Designing a minibinder for a Chryseobacterium peptidase domain

An exposed strand poses two chemical problems: its backbone needs hydrogen-bond partners, and the greasy side chains around it need covering without burying nearby charges unpaired. Such a site lies on the target, a Peptidase M48 domain-containing protein from Chryseobacterium aquaticum. A 75-residue minibinder meets it with a helix and two strands. Every structure and outcome here is computed, with nothing measured in the lab.

Target sequence: MYKITPDNLTRIQLSIERIKNNTEDYDLDSVPIIIADVEHAQIISPENKVLERAYLTSFGAVKGNIIYDNSIFHLIVLNFEYIKMFDLNNEELDGVLSHELGHIFNKYKFEKVPTYLDLIGGKASIEDIEKIKKNNRNNNEFYADHFSKITRNSEGLIRCINKFIKSEIFDNEDLFTLRIAALNSDQIYRGEVHRAHL

Starting binder: MSEEEFVKRLAIFIVEELSPLLSSEGRSLTVDILIRLKTKRYVYLRVVVVYDNDDDDDDDKKYIYKIYFKPRRRR

The predicted pose of the binder on its target:
């Protein structure tokens, strides 16, 4: 059974270097970048519903600025099964990896969600809370996607998202459609600039 | 600390950070890790986590971490 090979890691390595070469304004070298692939996911909900939905709705998960032993790292967790499943070529890989790096280098600053006290005090409604949470989730993705435009890899990302839509594996099609529209627009989504480039 | 020892410890830390995302029914986990260092060097490794079941089946249950580096070319 094929899970991960040196060839897959080499493809990721080359992808990172292509992305870095296209984005001198962002210092991908300032901290180590760690890419971890999980050979298999055996996470099953109590109802035997597939938590695949959490992994199947995204290519990976990202945690930037992890602190370990007084050092800082960026962690990208990928599901390498999707590279094979969707037969991603290099342009598509660069697109989706640009998106994941965008969660580190082009982050959306979340709008403050009203608190329980705000709700009780009548200063916010449940509808206000849900709207802000939804906007935060969507904008988080839009800002990460915009990094693929910065790295000149948005075409590959759009093709990859279209593959996700066509597969019907994910129940996130509404957001995928909005992401493609945003990627095709002149809309500018820029997060905080990494200080190392100043 | 040597770069190799640092990378080994970091790899174990990463697998431990991943553990809550994985099935509790799994008794082995393999994680392939690519580390891009600040020097732009890449280190490949595979971490295999094995549940240590020594037939006593007591509260000494432990996870064993096996770390395999990708072979490097010799000069």
């Amino acid at each position: 059974m094929y899970k991960i090979t040196p060839d897959n890691l080499t493809r990721i390595q080359l992808s990172i270097e292509r992305i870095k070469n296209n984005t001198e304004d962002y210092d991908l070298d300032s901290v180590p970048i760690i890419i971890a692939d999980v050979e298999h996911a055996q996470i099953i909900s109590p109802e035997n519903k597939v938590l695949e939905r959490a992994y199947l709705t995204s290519f990976g998960a990202v945690k930037g600025n992890i602190i370990y032993d007084n050092s800082i790292f960026h962690l990208i967790v990928l599901n390498f099964e999707y590279i094979k499943m969707f037969d991603l070529n290099n342009e598509e890989l660069d697109g989706v990896l640009s998106h994941e790096l965008g969660h580190i280098f082009n982050k959306y600053k979340f709008e403050k969600v009203p608190t329980y006290l705000d709700l009780i005090g009548g200063k916010a409604s449940i509808e206000d809370i849900e709207k802000i949470k939804k906007n935060n989730r969507n904008n988080n993705e839009f800002y990460a996607d915009h990094f693929s435009k910065i790295t000149r890899n948005s075409e590959g990302l759009i093709r990859c998202i279209n593959k996700f839509i066509k597969s019907e594996i994910f129940d996130n099609e509404d957001l995928f459609t909005l992401r493609i529209a945003a990627l095709n627009s002149d809309q500018i989504y820029r997060g905080e600039v990494h200080r190392a480039h100043l | 600390m040597s770069e190799e020892e640092f990378v080994k410890r970091l790899a174990i830390f990463i697998v431990e950070e991943l553990s809550p995302l994985l099935s509790s029914e799994g008794r082995s986990l393999t994680v392939d890790i690519l580390i891009r260092l600040k020097t732009k060097r890449y280190v490949y490794l595979r971490v295999v986590v094995v549940y240590d079941n020594d037939d006593d089946d007591d509260d000494d249950k432990k996870y064993i971490y096996k770390i395999y580096f990708k072979p490097r070319r010799r000069r």

Residues belong to the binder unless marked as the target's.

1. Q: How do Phe13→Met, Asp32→Glu and Tyr44→Phe change binding? A: They erode predicted binding. Beforehand, helix residue Phe13 rests against target Ile66 and Tyr68, first-strand Asp32 pairs backbones with target Asp37, and second-strand Tyr44 hydrogen-bonds to target Gln13. The mutant cannot be placed reliably, so blaming the lost ring or hydroxyl is only an inference.

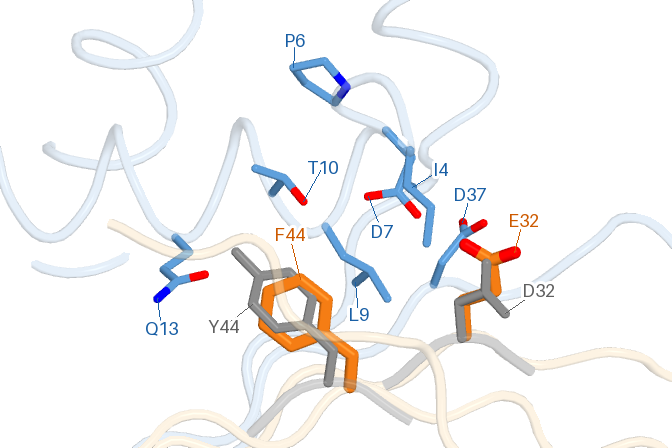
Asp32→Glu and Tyr44→Phe near target Gln13 and Asp37, with old side chains gray, new ones orange and target residues blue. The close-ups each come from a single predicted structure, whose polar contacts are dashed; the description keeps to bonds found in a majority of the models.

2. Q: Does the mutant with Thr30→Ile and Ile33→Leu retain, exceed or fall short of the running best's binding? A: It is predicted to fall far short. Thr30 originally pairs backbones with target Glu39, while Ile33 grazes target Ile34 through Ala36. No dependable complex emerges to show which strand mutation is responsible.

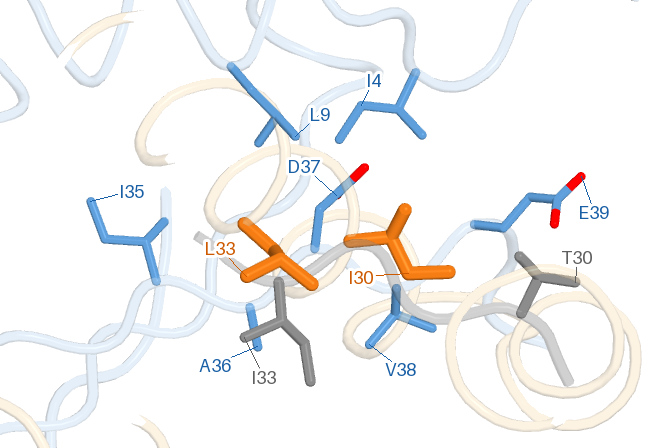
Thr30→Ile and Ile33→Leu, overlaid on the earlier pose, along target Ile35 through Glu39.

3. Q: Would Ile35→Val with Arg46→Phe count as affinity-maturing? A: No, predicted affinity drops sharply. These strand residues initially contact target Ile34 and Ile4, respectively. Trimming one and removing the other's charge may spoil the fit, but the mutant's placement is uncertain.

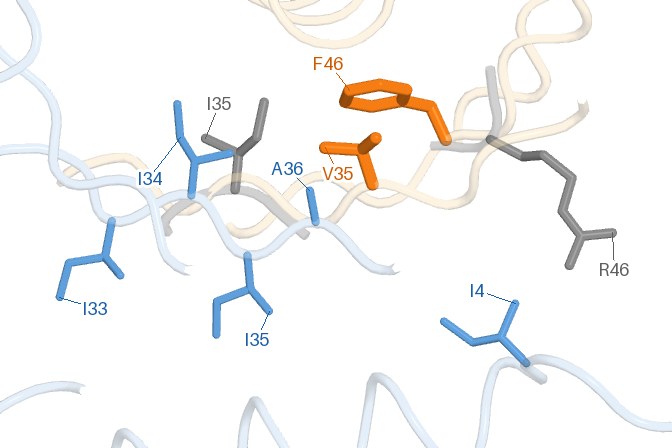
Ile35→Val and Arg46→Phe, overlaid on the earlier pose, near target Ile34 and Ile4.

4. Q: Is Leu10→Phe with Phe13→Met an upgrade for binding? A: No, it is a large predicted downgrade. Together, the original helix residues cover target Ile34, Ile66, Tyr68 and Phe73. The replacements are also hydrophobic yet yield no convincing complex, suggesting that shape matters here.

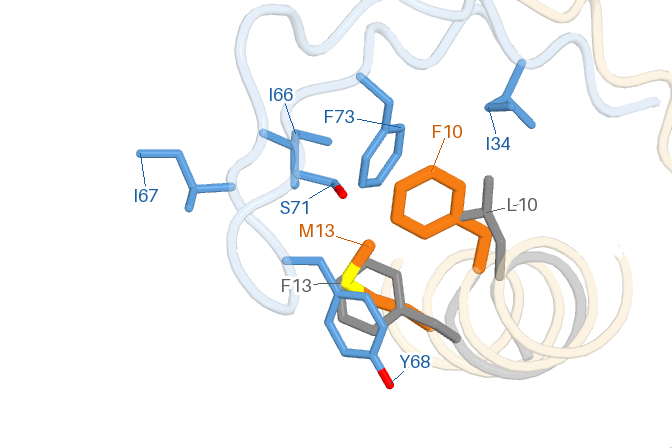
Leu10→Phe and Phe13→Met beside target Ile34, Ile66, Tyr68 and Phe73.

5. Q: What is the verdict on Ile14→Val with Leu37→Trp: help, hindrance or neither? A: A major hindrance to predicted binding. Helix residue Ile14 normally meets target Ile34 and Leu75, and strand residue Leu37 brushes target Pro32. Valine may leave a gap, or tryptophan may crowd, but no reliable structure decides the matter.

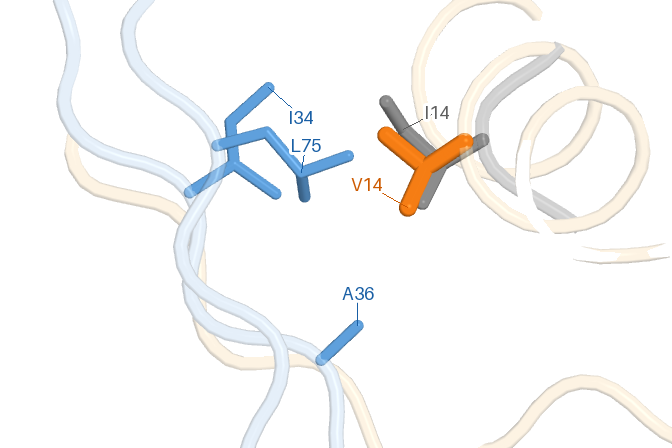
Ile14→Val, overlaid on the earlier pose, near target Ile34 and Leu75.

6. Q: Briefly, what do Thr30→Val, Asp32→Asn and Arg36→Pro do to binding? A: They boost predicted binding and enter the running best. Val30 and Asn32 preserve the backbone pairing, and Asn32 adds contact with target Ile4 and a hydrogen bond to target Glu39, plausibly easing repulsion between acids. Arg36's salt bridges to target Glu17 and Asp29, and its backbone pairing with target Ile33, give way to proline nestled against target Pro32, Ile33 and Ile34. The binder also shifts, and no single mutation can take the credit.

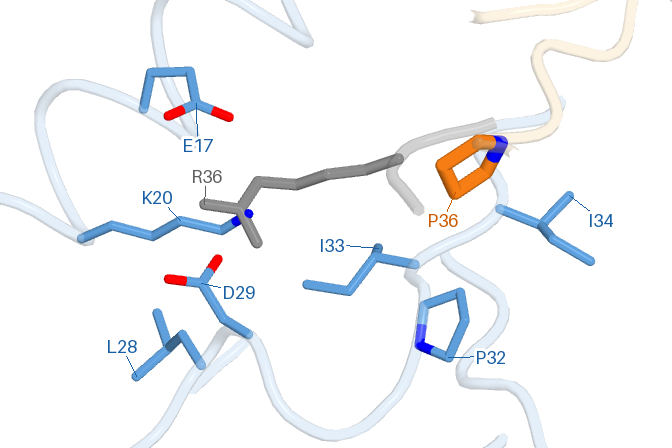
Arg36→Pro among target Glu17, Asp29, Pro32, Ile33 and Ile34.

7. Q: With Glu17→Asn, Leu34→Met and Arg46→Ala, does binding match, exceed or trail the running best? A: It trails in the prediction. Met34 keeps the strand paired with target Ile35, but two salt bridges disappear: helix Glu17 to target Lys63, and Arg46 to target Glu39. New packing, including Ala46 against target Tyr2 and Ile4, apparently cannot compensate.

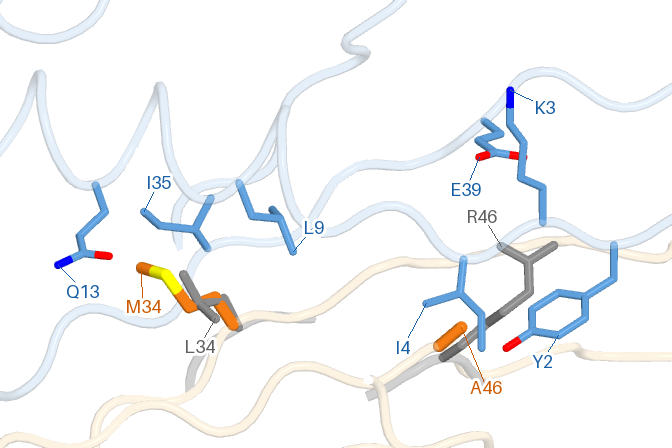
Leu34→Met and Arg46→Ala near target Tyr2, Ile4, Ile35 and Glu39.

8. Q: Would Leu29→Phe with Tyr42→Glu mature affinity? A: Yes, predicted affinity rises, and both are carried forward. In the first strand, Leu29 only skims target Val38, whereas the larger phenylalanine reaches target Ala54. In the second, Glu42 keeps tyrosine's hydrogen bond to target Gln13 but loses its packing there. The added nonpolar contact may help, though neither mutation is tested alone.

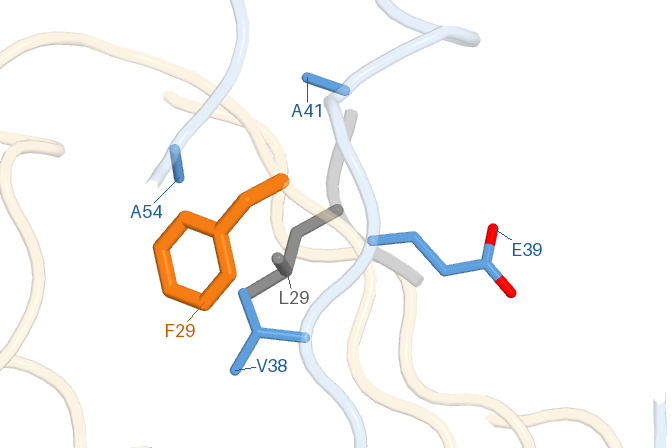
Leu29→Phe beside target Val38 and Ala54.

9. Q: Are Arg27→Leu and Val31→Ala an upgrade over the running best? A: Yes, a predicted upgrade, and both are kept. Loop position 27 gives up a salt bridge to target Glu52 and lies along target Glu52, Arg53 and Ala54, while strand position 31 remains peripheral. Leu21 gains contact with target Ala61 and Val77, and Leu22 with target Ala54. Broader packing may outweigh the lost charge pair.

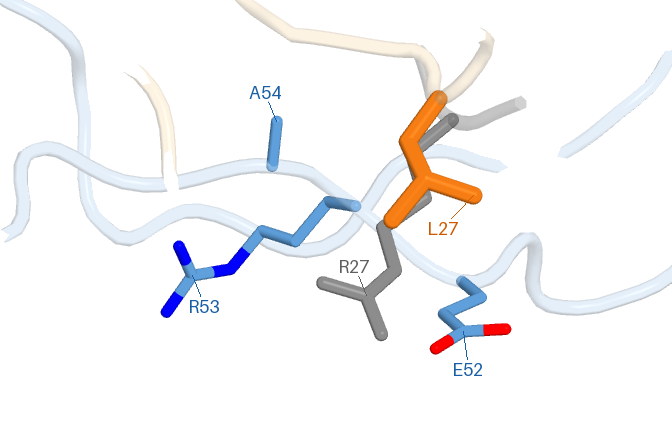
Arg27→Leu beside target Glu52, Arg53 and Ala54.

10. Q: Are Leu27→Phe, Arg72→Lys and Arg73→Ser a help, a hindrance or neither? A: A hindrance to modelled binding. None of the new loop residues holds a steady target contact. Arg72 had little to lose, so the likelier costs are Leu27's packing and Arg73's salt bridge to target Asp7.

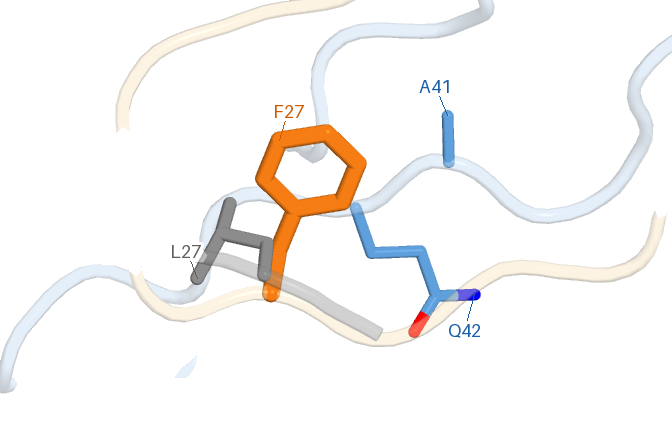
Leu27→Phe near target Ala41 and Gln42, with the old binder overlaid on the new pose.

11. Q: How is binding affected by Ser23→Gly, Leu27→Lys and Ile33→Leu? A: It is predicted to erode severely. Ser23's hydrogen bonds to the backbone of target Tyr55 vanish, and Lys27 trades target Glu52 and Arg53 for target Ala41 and Ile43. Leu33 settles against target Ala36, but Leu21, Leu22 and Ser28 lose contacts. Flexible glycine may loosen the loop.

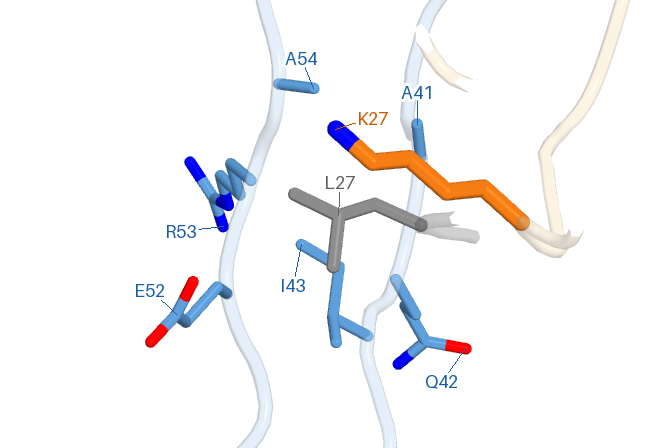
Leu27→Lys among target Ala41, Ile43, Glu52 and Ala54.

12. Q: Does Ser28→Asn with Tyr44→Ile retain, exceed or fall short of the running best's binding? A: It roughly retains predicted binding, and neither is adopted. Strand residue Asn28 loses serine's contact with target Ile43 but still pairs backbones with target Ala54, while position 44 stays marginal. The preserved pairing may explain the tolerance.

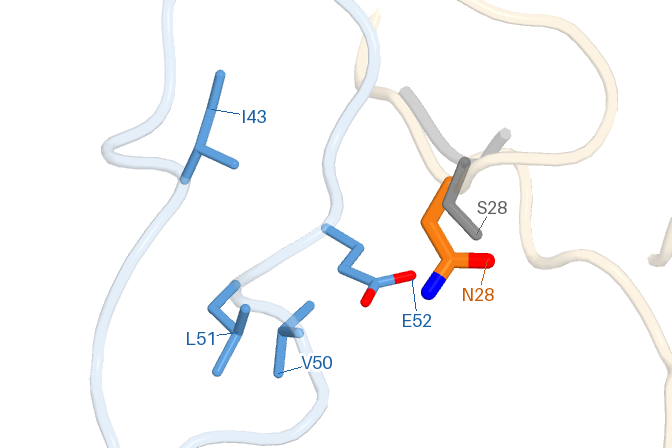
Ser28→Asn near target Ile43 and Glu52.

13. Q: Would Phe29→Val with Asn32→Glu be considered affinity-maturing? A: No, computed affinity falls steeply. In the running best, Phe29 now leans on target Val38, and Asn32 hydrogen-bonds to target Asp37 and Glu39. Those acids could repel glutamate, and valine offers less surface, but the mutant has no trustworthy placement.

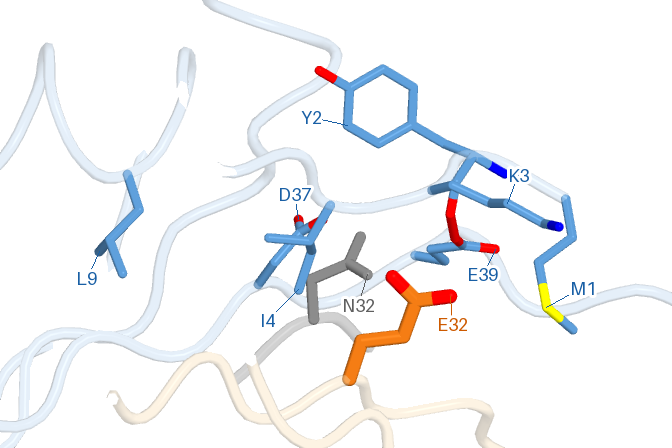
Asn32→Glu near target Ile4, Asp37 and Glu39.

14. Q: Is Phe29→Val with Pro36→Asp an upgrade? A: No, it is a steep downgrade in predicted binding, with no reliable complex. Aspartate would bring charge to proline's nonpolar seat on target Pro32, Ile33 and Ile34. Phe29→Val, shared with the previous mutant, could also be responsible.

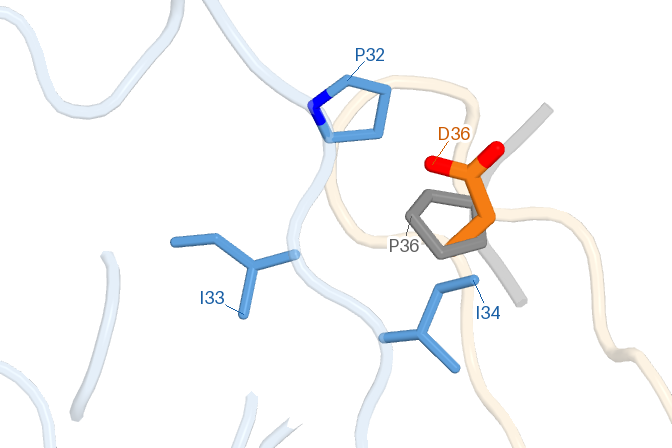
Pro36→Asp beside target Pro32, Ile33 and Ile34.

15. Q: What is the verdict on Pro20→Asp with Tyr44→Ile? A: A serious hindrance to predicted binding. Helix position 20 has no lasting target contact before or after, and Ile44 meets target Pro6. Despite gains elsewhere, Leu21 leaves target Val77, Leu22 leaves target Ala54, and Ser23 unpairs from target Tyr55. Since mutant 12 tolerates Tyr44→Ile, Pro20 may matter by shaping the adjoining loop.

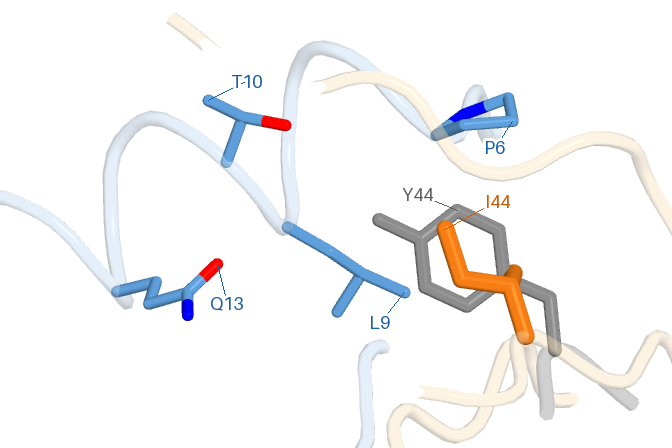
Tyr44→Ile near target Pro6, Leu9 and Gln13.

16. Q: How do Asn32→Lys and Leu34→Val change binding? A: They greatly weaken predicted binding. The pair removes the amide that bonds to target Asp37 and Glu39, and shortens the side chain touching target Leu9, Gln13 and Ile35. Either could matter, as the mutant's position is unresolved.

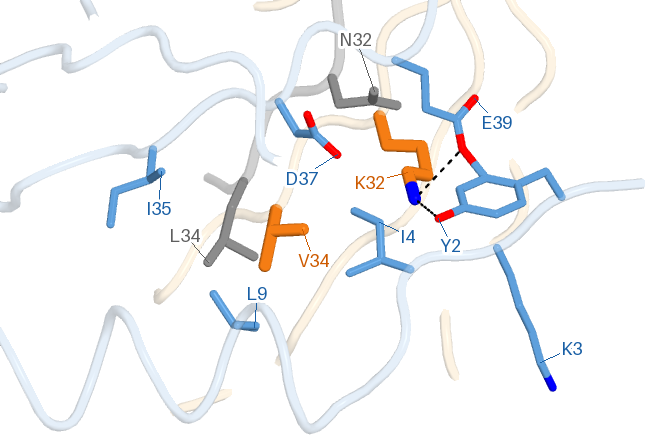
Asn32→Lys and Leu34→Val near target Leu9, Ile35, Asp37 and Glu39.

17. Q: Does Val30→Tyr with Asn32→Lys match, exceed or trail the running best? A: Its predicted binding trails far behind, without a credible complex. Tyrosine may be too bulky for Val30's place against target Glu39 and Ile43. Both Lys32 mutants fare badly, hinting that opposite charge cannot replace asparagine's geometry, although neither isolates it.

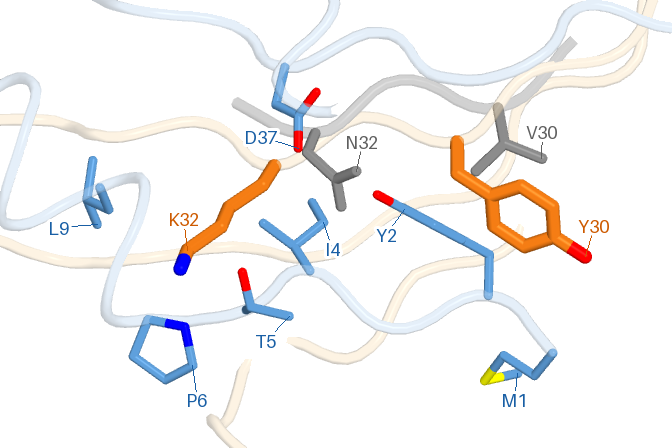
Val30→Tyr and Asn32→Lys near target Tyr2, Ile4 and Asp37.

18. Q: Would Phe6→Leu with Glu17→Lys mature affinity? A: No, expected affinity is much lower. Helix position 6 loses its aromatic contact with target Tyr68, and position 17 loses its salt bridge and hydrogen bond to target Lys63, which may now repel it. Farther away, Ser28 unpairs from target Ala54.

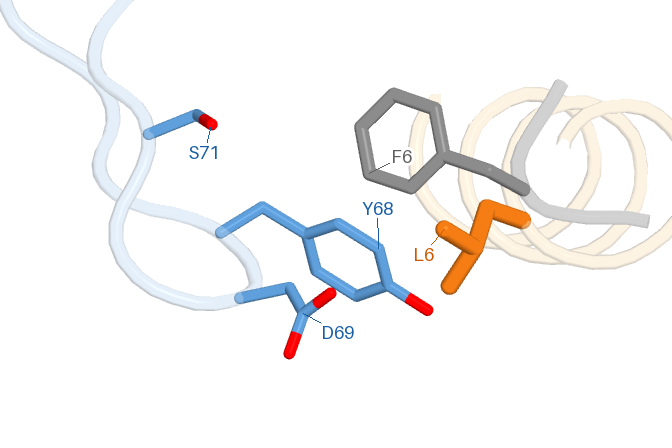
Phe6→Leu near target Tyr68 and Asp69.

The overall best is mutant 9, predicted to bind far better than the start, with a confidently modelled interface. It carries Arg27→Leu, Leu29→Phe, Thr30→Val, Val31→Ala, Asp32→Asn, Arg36→Pro and Tyr42→Glu.

Final binder: MSEEEFVKRLAIFIVEELSPLLSSEGLSFVANILIPLKTKREVYLRVVVVYDNDDDDDDDKKYIYKIYFKPRRRR

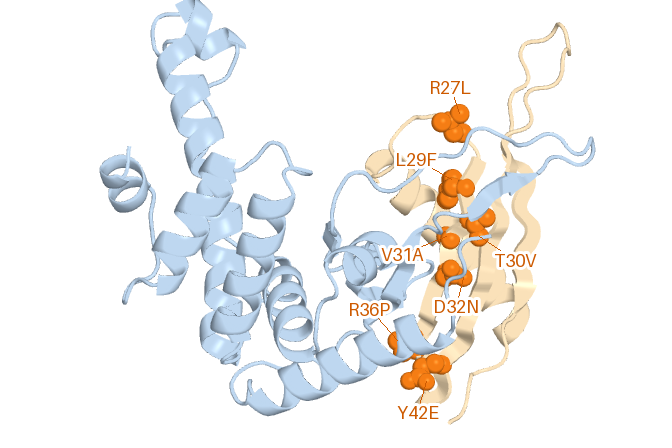
The whole final complex, with the target pale blue, the binder pale orange and side chains that differ from the start as orange spheres.

The predictions favor a strand whose positions 28, 30, 32 and 34 pair backbones with target Ala54, Glu39, Asp37 and Ile35. Side-chain preferences are inferred from grouped mutations: an aromatic at 29, a compact hydrophobe at 30, a neutral amide at 32, and nonpolar Leu34, Ile35 and Pro36.

On the helix, they favor Phe6, Leu10, Phe13 and Ile14 covering the patch around target Ile34, Tyr68 and Phe73. In and beside the following loop, they favor Pro20, hydrogen-bonding Ser23 and leucines at 21, 22 and 27. Glu17, Arg46 and Arg73 supply charge partners for target Lys63, Glu39 and Asp7. The predictions argue against breaking those pairs, placing charge at 32 or 36, resizing the helix's hydrophobic side chains, or loosening the loop.